# Design review: a nanobody against bleomycin resistance protein

Target, bleomycin resistance protein from Bacteroidota: MPAIIPVLRVFDYDKIIEFYVKWMDFSVEWEYRPEDAPFYMQISLRGSLINLSQHHGDCSPGARIIISDFEGLEAYHRSLLEKQYRFMRPGLDRLEWDRNTLAMSVIDPFYNTIEFNEKIEKE

Starting nanobody, numbered sequentially along the chain: EVQLLESGGGEVQPGGSLRLSCAASGFTLSKYIMSWYRQAPGKQREWVSVILLGGLTLYAESVKGRFTISRDNAKNTLYLQMSSLRAEDTAVYYCARNDSKIGNRTKFSWGQGTLVTVKP

Here is the predicted structure of the unmutated complex.
Amino acid sequence: MPAIIPVLRVFDYDKIIEFYVKWMDFSVEWEYRPEDAPFYMQISLRGSLINLSQHHGDCSPGARIIISDFEGLEAYHRSLLEKQYRFMRPGLDRLEWDRNTLAMSVIDPFYNTIEFNEKIEKE
Amino acid sequence: EVQLLESGGGEVQPGGSLRLSCAASGFTLSKYIMSWYRQAPGKQREWVSVILLGGLTLYAESVKGRFTISRDNAKNTLYLQMSSLRAEDTAVYYCARNDSKIGNRTKFSWGQGTLVTVKP
């Protein structure tokens, strides 16, 4: 089956590692980080892949992606708050247009937005 | 032992084309990020192109639209197709295998280089 791998525009390696790897718990699958060229890397979380590109013109900045069906979103959200990331404390709320869906959005240092959502039962 | 052997360099007129080859031995080329670099006389080595895992290709602005990196996994060979060549493309071209550990600056295994001369 085909898969979608979003490519997000980024500008600083250390900020990417702090946000995606140290805080958000993404793993680095591979990276290309030469001294004299822009970096490019692939990260993953629970099997979902994201590419991060520092190359000019490769993709547009300010992307928005949604990772749906994120099982255990409430526990993940709690774990993110416990790490005390300096620049953000994300909320966790039901969607206005679908009260059976729990959602959390984060904005990376380069204004890419990632929403995580999970369907929940009314109880 | 890891070896990278470039070939296909030579003299060409402006506007001409060349195809460089890099025969790899001692490793499976498709498992590594592979790139081309070049070094003109008296200048620092500069990045030209990379083929990433999964086959995505990226190019330096100075060569975008004129050069194409590719690989043939069955032949374990990396290629650089160069077209619309200009005098400023004159350089020794190097094949490079990315040897980096995650979190560190990229380290490379280098080939010996092949000379491309674009006649004035």

All structures and effects below were computed predictions, and none was measured in a lab.

## Design 1: L53F

The binder's L53, in CDR2, rested against target W30. Changing it to phenylalanine had a positive predicted effect, and this design became the parent sequence. F53 kept the same partner, while binder W47 gained a contact with target Y32. A flat aromatic ring probably matched the tryptophan surface better than leucine did.

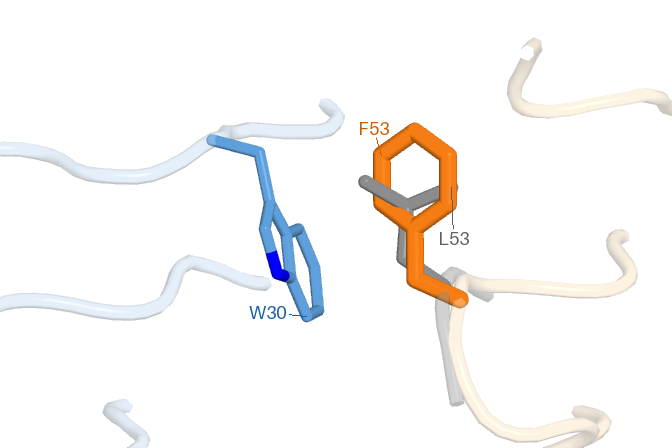
L53F beside target W30, with the old side chain in gray, the new one in orange and the target in blue. Dashes in these pictures mark polar contacts in a single prediction; only those that persist from model to model count as bonds in the text.

## Design 2: S35H

Histidine replaced the CDR1 serine that hydrogen-bonded to target Y32. The predicted effect was strongly negative, and the edit was dropped. The binder could no longer be placed reliably, perhaps because an imidazole ring needed more room than was available beside the tyrosine.

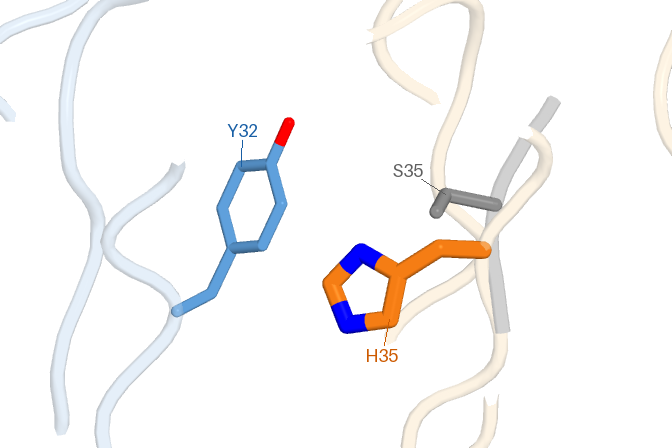
S35H beside target Y32.

## Design 3: I33R

Binder I33, in CDR1, lay against target W30 and Y32. Arginine here had a large negative predicted effect, so the parent sequence stood. No dependable complex emerged. A long, charged side chain was likely a poor substitute for a compact hydrophobic one against these aromatic rings.

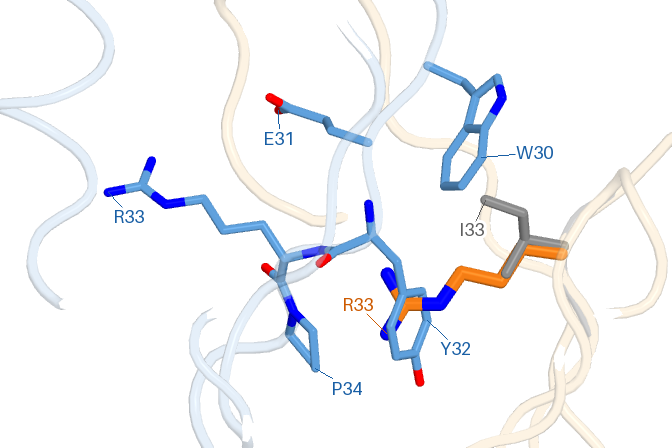
I33R laid onto the parent's pose, with target W30, E31, Y32, R33 and P34.

## Design 4: G103K

This edit put lysine at G103 in CDR3, whose backbone hydrogen-bonded to target E31. The effect was predicted to be negative, and glycine stayed. K103 made no consistent contact with the target. Glycine can adopt backbone angles that other residues disfavor, and the loop may have needed that freedom to reach E31.

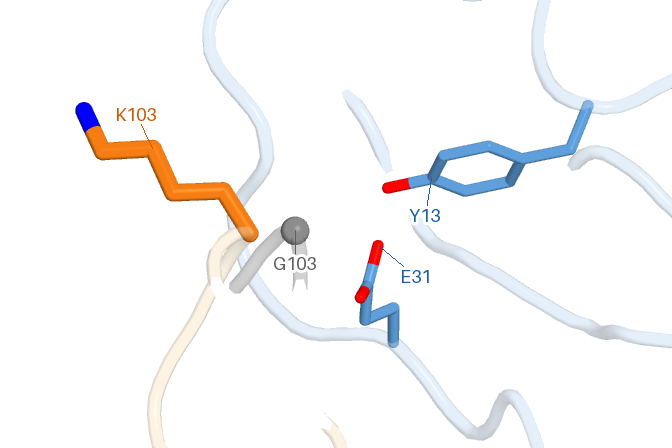
G103K with target Y13 and E31.

## Design 5: S35G

Glycine removed the side chain of binder S35, a hydrogen-bond partner of target Y32. The predicted effect was neutral, and the parent sequence kept serine. G35 had no stable target contact. In CDR3, T106 gained a hydrogen bond to the backbone of target R33, while R105 lost both its packing and its like-charge pairing with that arginine. The serine's bond appeared dispensable, which pointed to bulk as the problem with histidine.

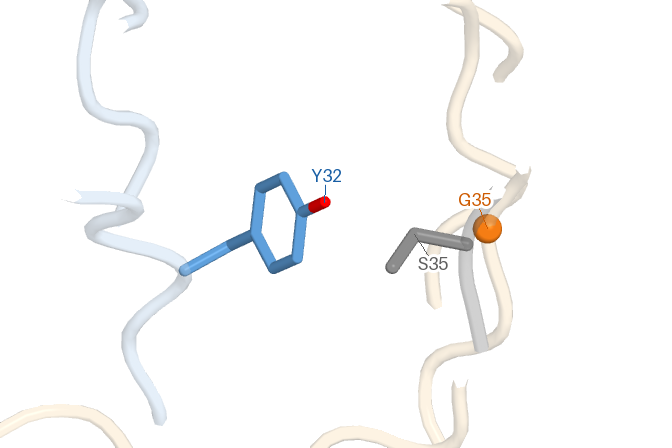
S35G beside target Y32.

## Design 6: G103N

Asparagine was placed at binder G103, the backbone partner of target E31. This gave a negative predicted effect and was not kept. N103 only grazed target Y13, I17 and E31, and the backbone bond was gone. Contacts of binder R105 and T106 shifted as they had with S35G. Two chemically different replacements had now lost the same bond, supporting a need for glycine's flexibility or small size.

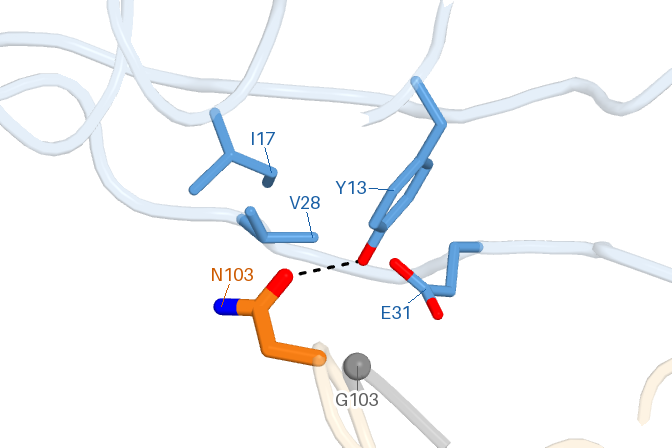
G103N with target Y13, I17, V28 and E31.

## Design 7: N98L

N98, in CDR3, hydrogen-bonded to the backbone of target E31 and touched Y32. With leucine in its place, the predicted effect was strongly negative, and the edit was discarded. The binding pose became uncertain. Leucine's branched, nonplanar end may have crowded a space that accepted the flat amide.

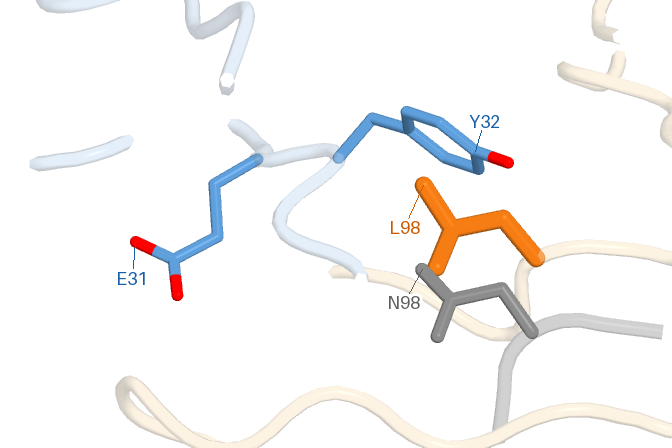
N98L with target E31 and Y32.

## Design 8: V50T

V50, in CDR2, packed against target Y32, and threonine swapped one of its methyl groups for a hydroxyl. The predicted effect was negative and large, so valine remained. T50 still touched Y32 and added a hydrogen bond to it, and binder L58 also came into contact. However, Y32 lost its hydrogen bond with binder Y37 and its packing with binder W47 and N98. The hydroxyl probably disturbed the tyrosine's surroundings, and one new bond did not appear to repay the cost of burying a polar group.

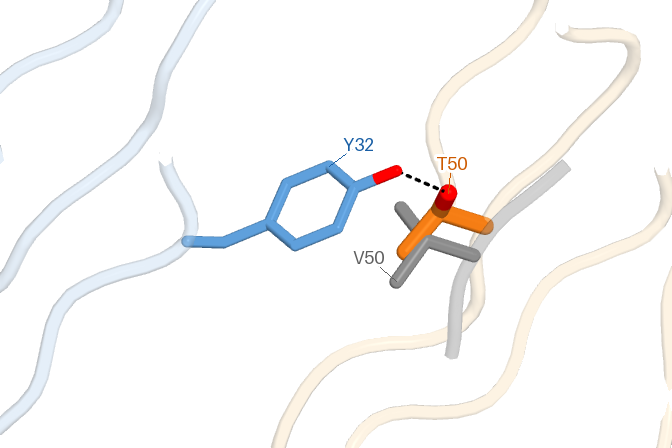
V50T beside target Y32.

## Design 9: L58D

Aspartate replaced the CDR2 leucine that contacted target Y40 and H55. A strongly negative predicted effect left the parent sequence unchanged. There was no reliable pose to inspect. Loss of hydrophobic packing was a likely cause, and repulsion from the target's own nearby D58 may have contributed.

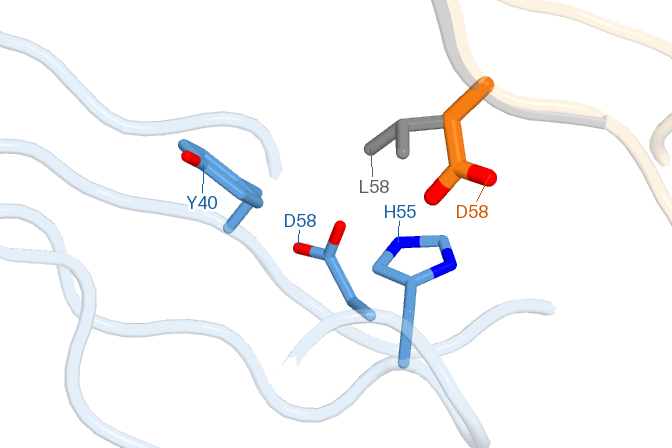
Binder edit L58D laid onto the parent's pose, with target Y40, H55 and D58.

## Design 10: N98A

Binder N98, which bonded to the target's E31 backbone and touched Y32, was shortened to alanine. The predicted effect was positive, and the parent sequence became L53F+N98A. A98 retained the Y32 contact without the hydrogen bond. Binder T106 gained packing with target Y32 and hydrogen bonds to the R33 backbone, while binder Y37 lost its bond to Y32 and W47 its packing there. Taken with N98L, this suggested that a small side chain let CDR3 settle against the target.

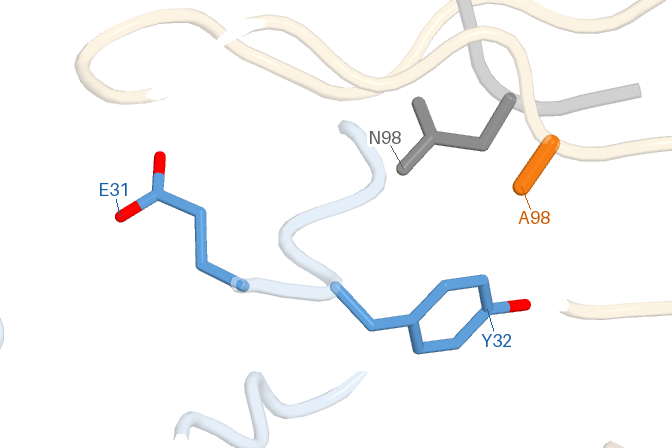
N98A with target E31 and Y32.

## Design 11: G55D

G55, in CDR2, had no persistent contact with the target. Aspartate there had an essentially neutral predicted effect and was not carried forward. D55 found no partner either, so the position probably lay far enough from the target to tolerate a charge.

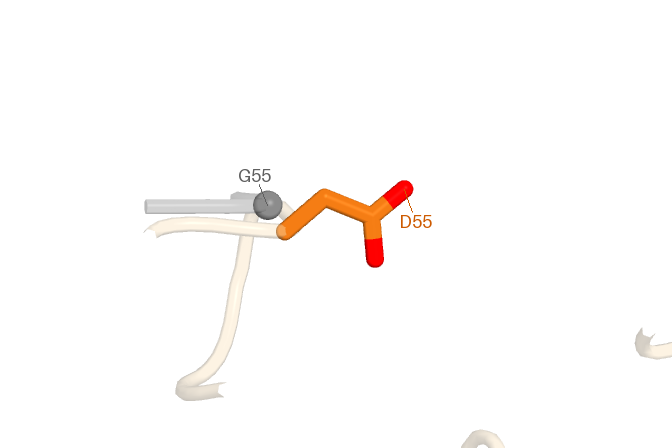
G55D, with no target residue close enough to be drawn.

## Design 12: T106Y

Tyrosine replaced T106 in CDR3, which touched target Y32 and R33 and bonded to the R33 backbone through both its main chain and its side chain. The predicted effect was strongly negative, and the parent sequence stood. The complex could not be modelled with confidence. A large ring plausibly did not fit where the loop ran so close to the target.

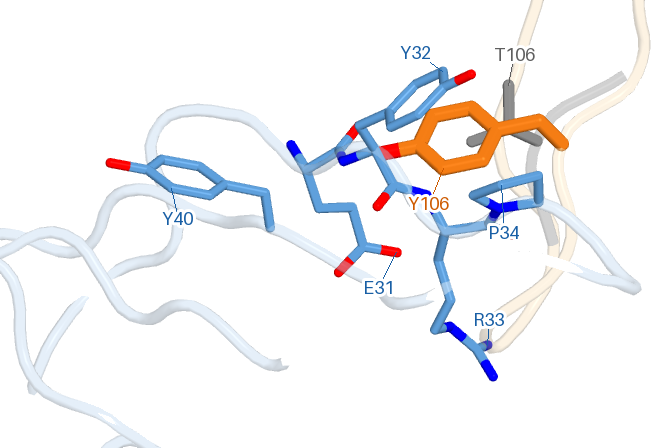
T106Y laid onto the parent's pose, with target E31, Y32, R33, P34 and Y40.

## Design 13: L52D

L52, in CDR2, sat among target W30, Y32 and Y40. Substituting aspartate produced a large negative predicted effect, so leucine was retained. No trustworthy pose resulted. Burying a carboxylate among these rings would likely have stripped away its water without offering a countercharge.

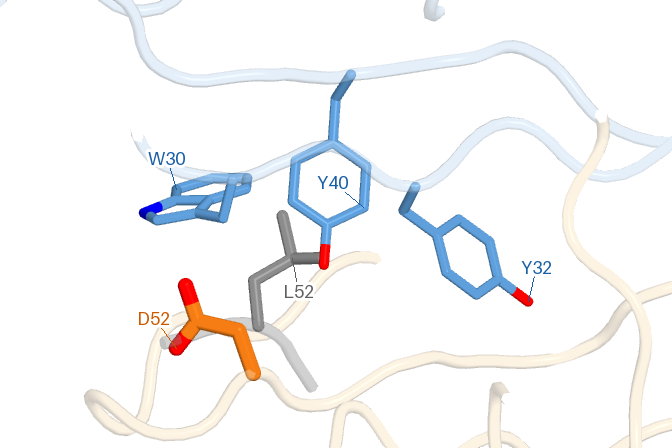
L52D with target W30, Y32 and Y40.

## Design 14: T106D

Binder T106, with its packing against target Y32 and R33 and its bonds to the R33 backbone, was changed to aspartate. The effect was predicted to be positive, making L53F+N98A+T106D the parent sequence.

D106 gave up those contacts and lay near the like charge of target E35. Elsewhere, binder Y37 regained its hydrogen bond to target Y32, W47 touched that ring again, and binder K101 met target W30. Binder A98 lost contact with Y32, and binder G103 and R105 lost hydrogen bonds to target R33 and P34, respectively. The aspartate's own contacts did not explain the gain. A small residue may have permitted a favorable CDR3 rearrangement that tyrosine could not.

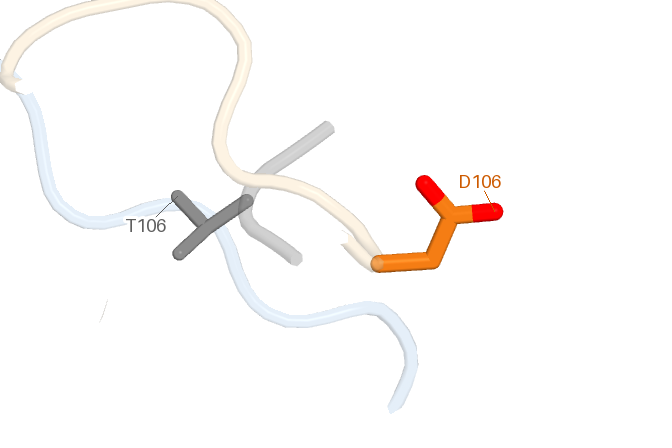
T106D, with the old binder laid onto the new pose and no target residue close enough to be drawn.

## Design 15: L56I

L56, in CDR2, leaned on target Y40 and was exchanged for isoleucine. The predicted effect was positive, and the edit joined the parent sequence. I56 also contacted Y40, and nothing changed elsewhere, so the contacts offered no clear explanation. Branching nearer the backbone may have improved the fit.

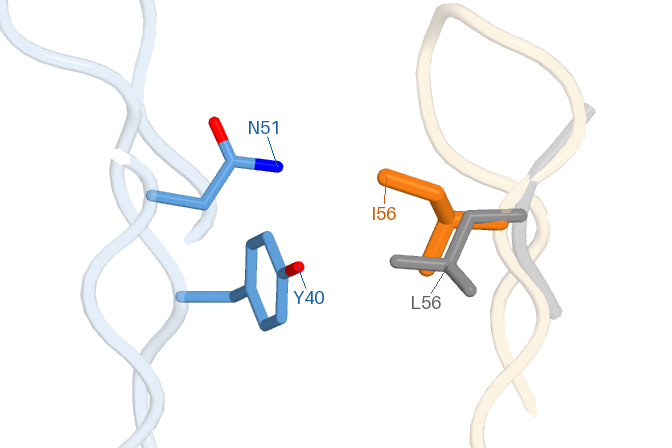
L56I with target Y40 and N51.

## Design 16: S35R

Arginine took the place of binder S35, still hydrogen-bonded to target Y32. Its predicted effect was strongly negative, and serine stayed. As with histidine, the binder had no well-defined placement. Since glycine had been tolerated, limited space was the likeliest shared cause.

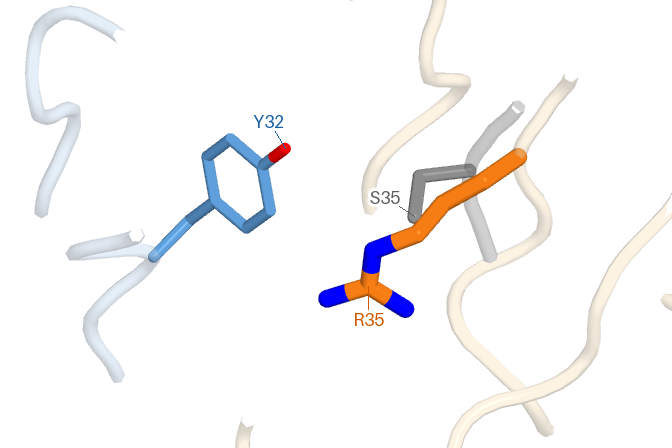
S35R beside target Y32.

## Design 17: I56N

Binder I56, packed against target Y40, was changed to asparagine. The predicted effect was negative, so isoleucine was kept. N56 made only a faint contact with Y40, suggesting that a polar amide covered the ring less well than either aliphatic side chain.

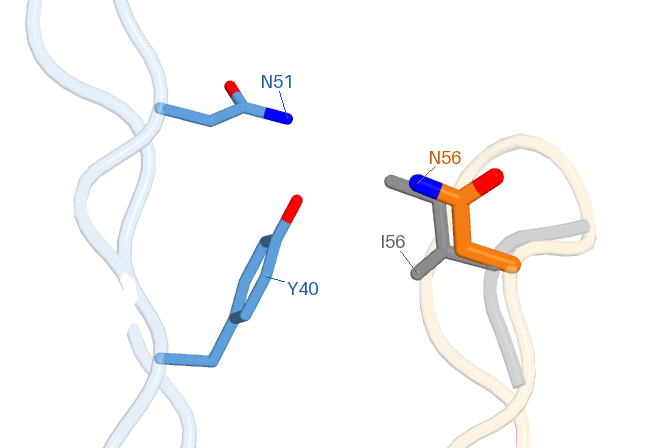
I56N with target Y40 and N51.

## Final design: L53F+L56I+N98A+T106D

Design 15 was the best overall: EVQLLESGGGEVQPGGSLRLSCAASGFTLSKYIMSWYRQAPGKQREWVSVILFGGITLYAESVKGRFTISRDNAKNTLYLQMSSLRAEDTAVYYCARADSKIGNRDKFSWGQGTLVTVKP

Relative to the start, its edits together had a strongly positive predicted effect, and its interface was modelled with confidence.

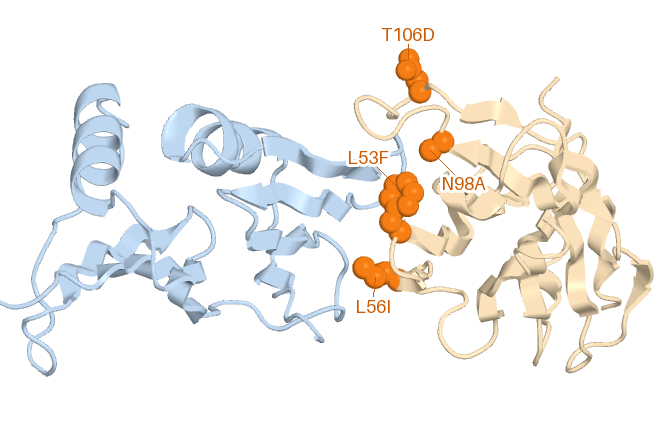
The whole final complex, with the target in pale blue, the binder in pale orange and the side chains that differ from the start as orange spheres.

## What this target wants from a binder

The predictions favored a close, largely hydrophobic fit around target W30, Y32 and Y40. Y32 was central: binder I33, W47, V50, L52 and F108 packed around it, and S35, Y37 and W47 supplied hydrogen bonds. The preferred design also had an aromatic residue at binder position 53 against target W30, isoleucine at 56 against Y40, and leucine at 58 against Y40 and H55.

In CDR3, the predictions favored alanine at 98, glycine at 103 and aspartate at 106, although the last had no clear direct role. Binder K101, G103 and N104 held this loop to target E31 and R33 through hydrogen bonds involving backbone atoms.

The predictions disfavored charged or polar replacements at binder positions 33, 50, 52, 56 and 58, even one that added a hydrogen bond. They also argued against replacing G103 and against bulky side chains at 35, 98 and 106.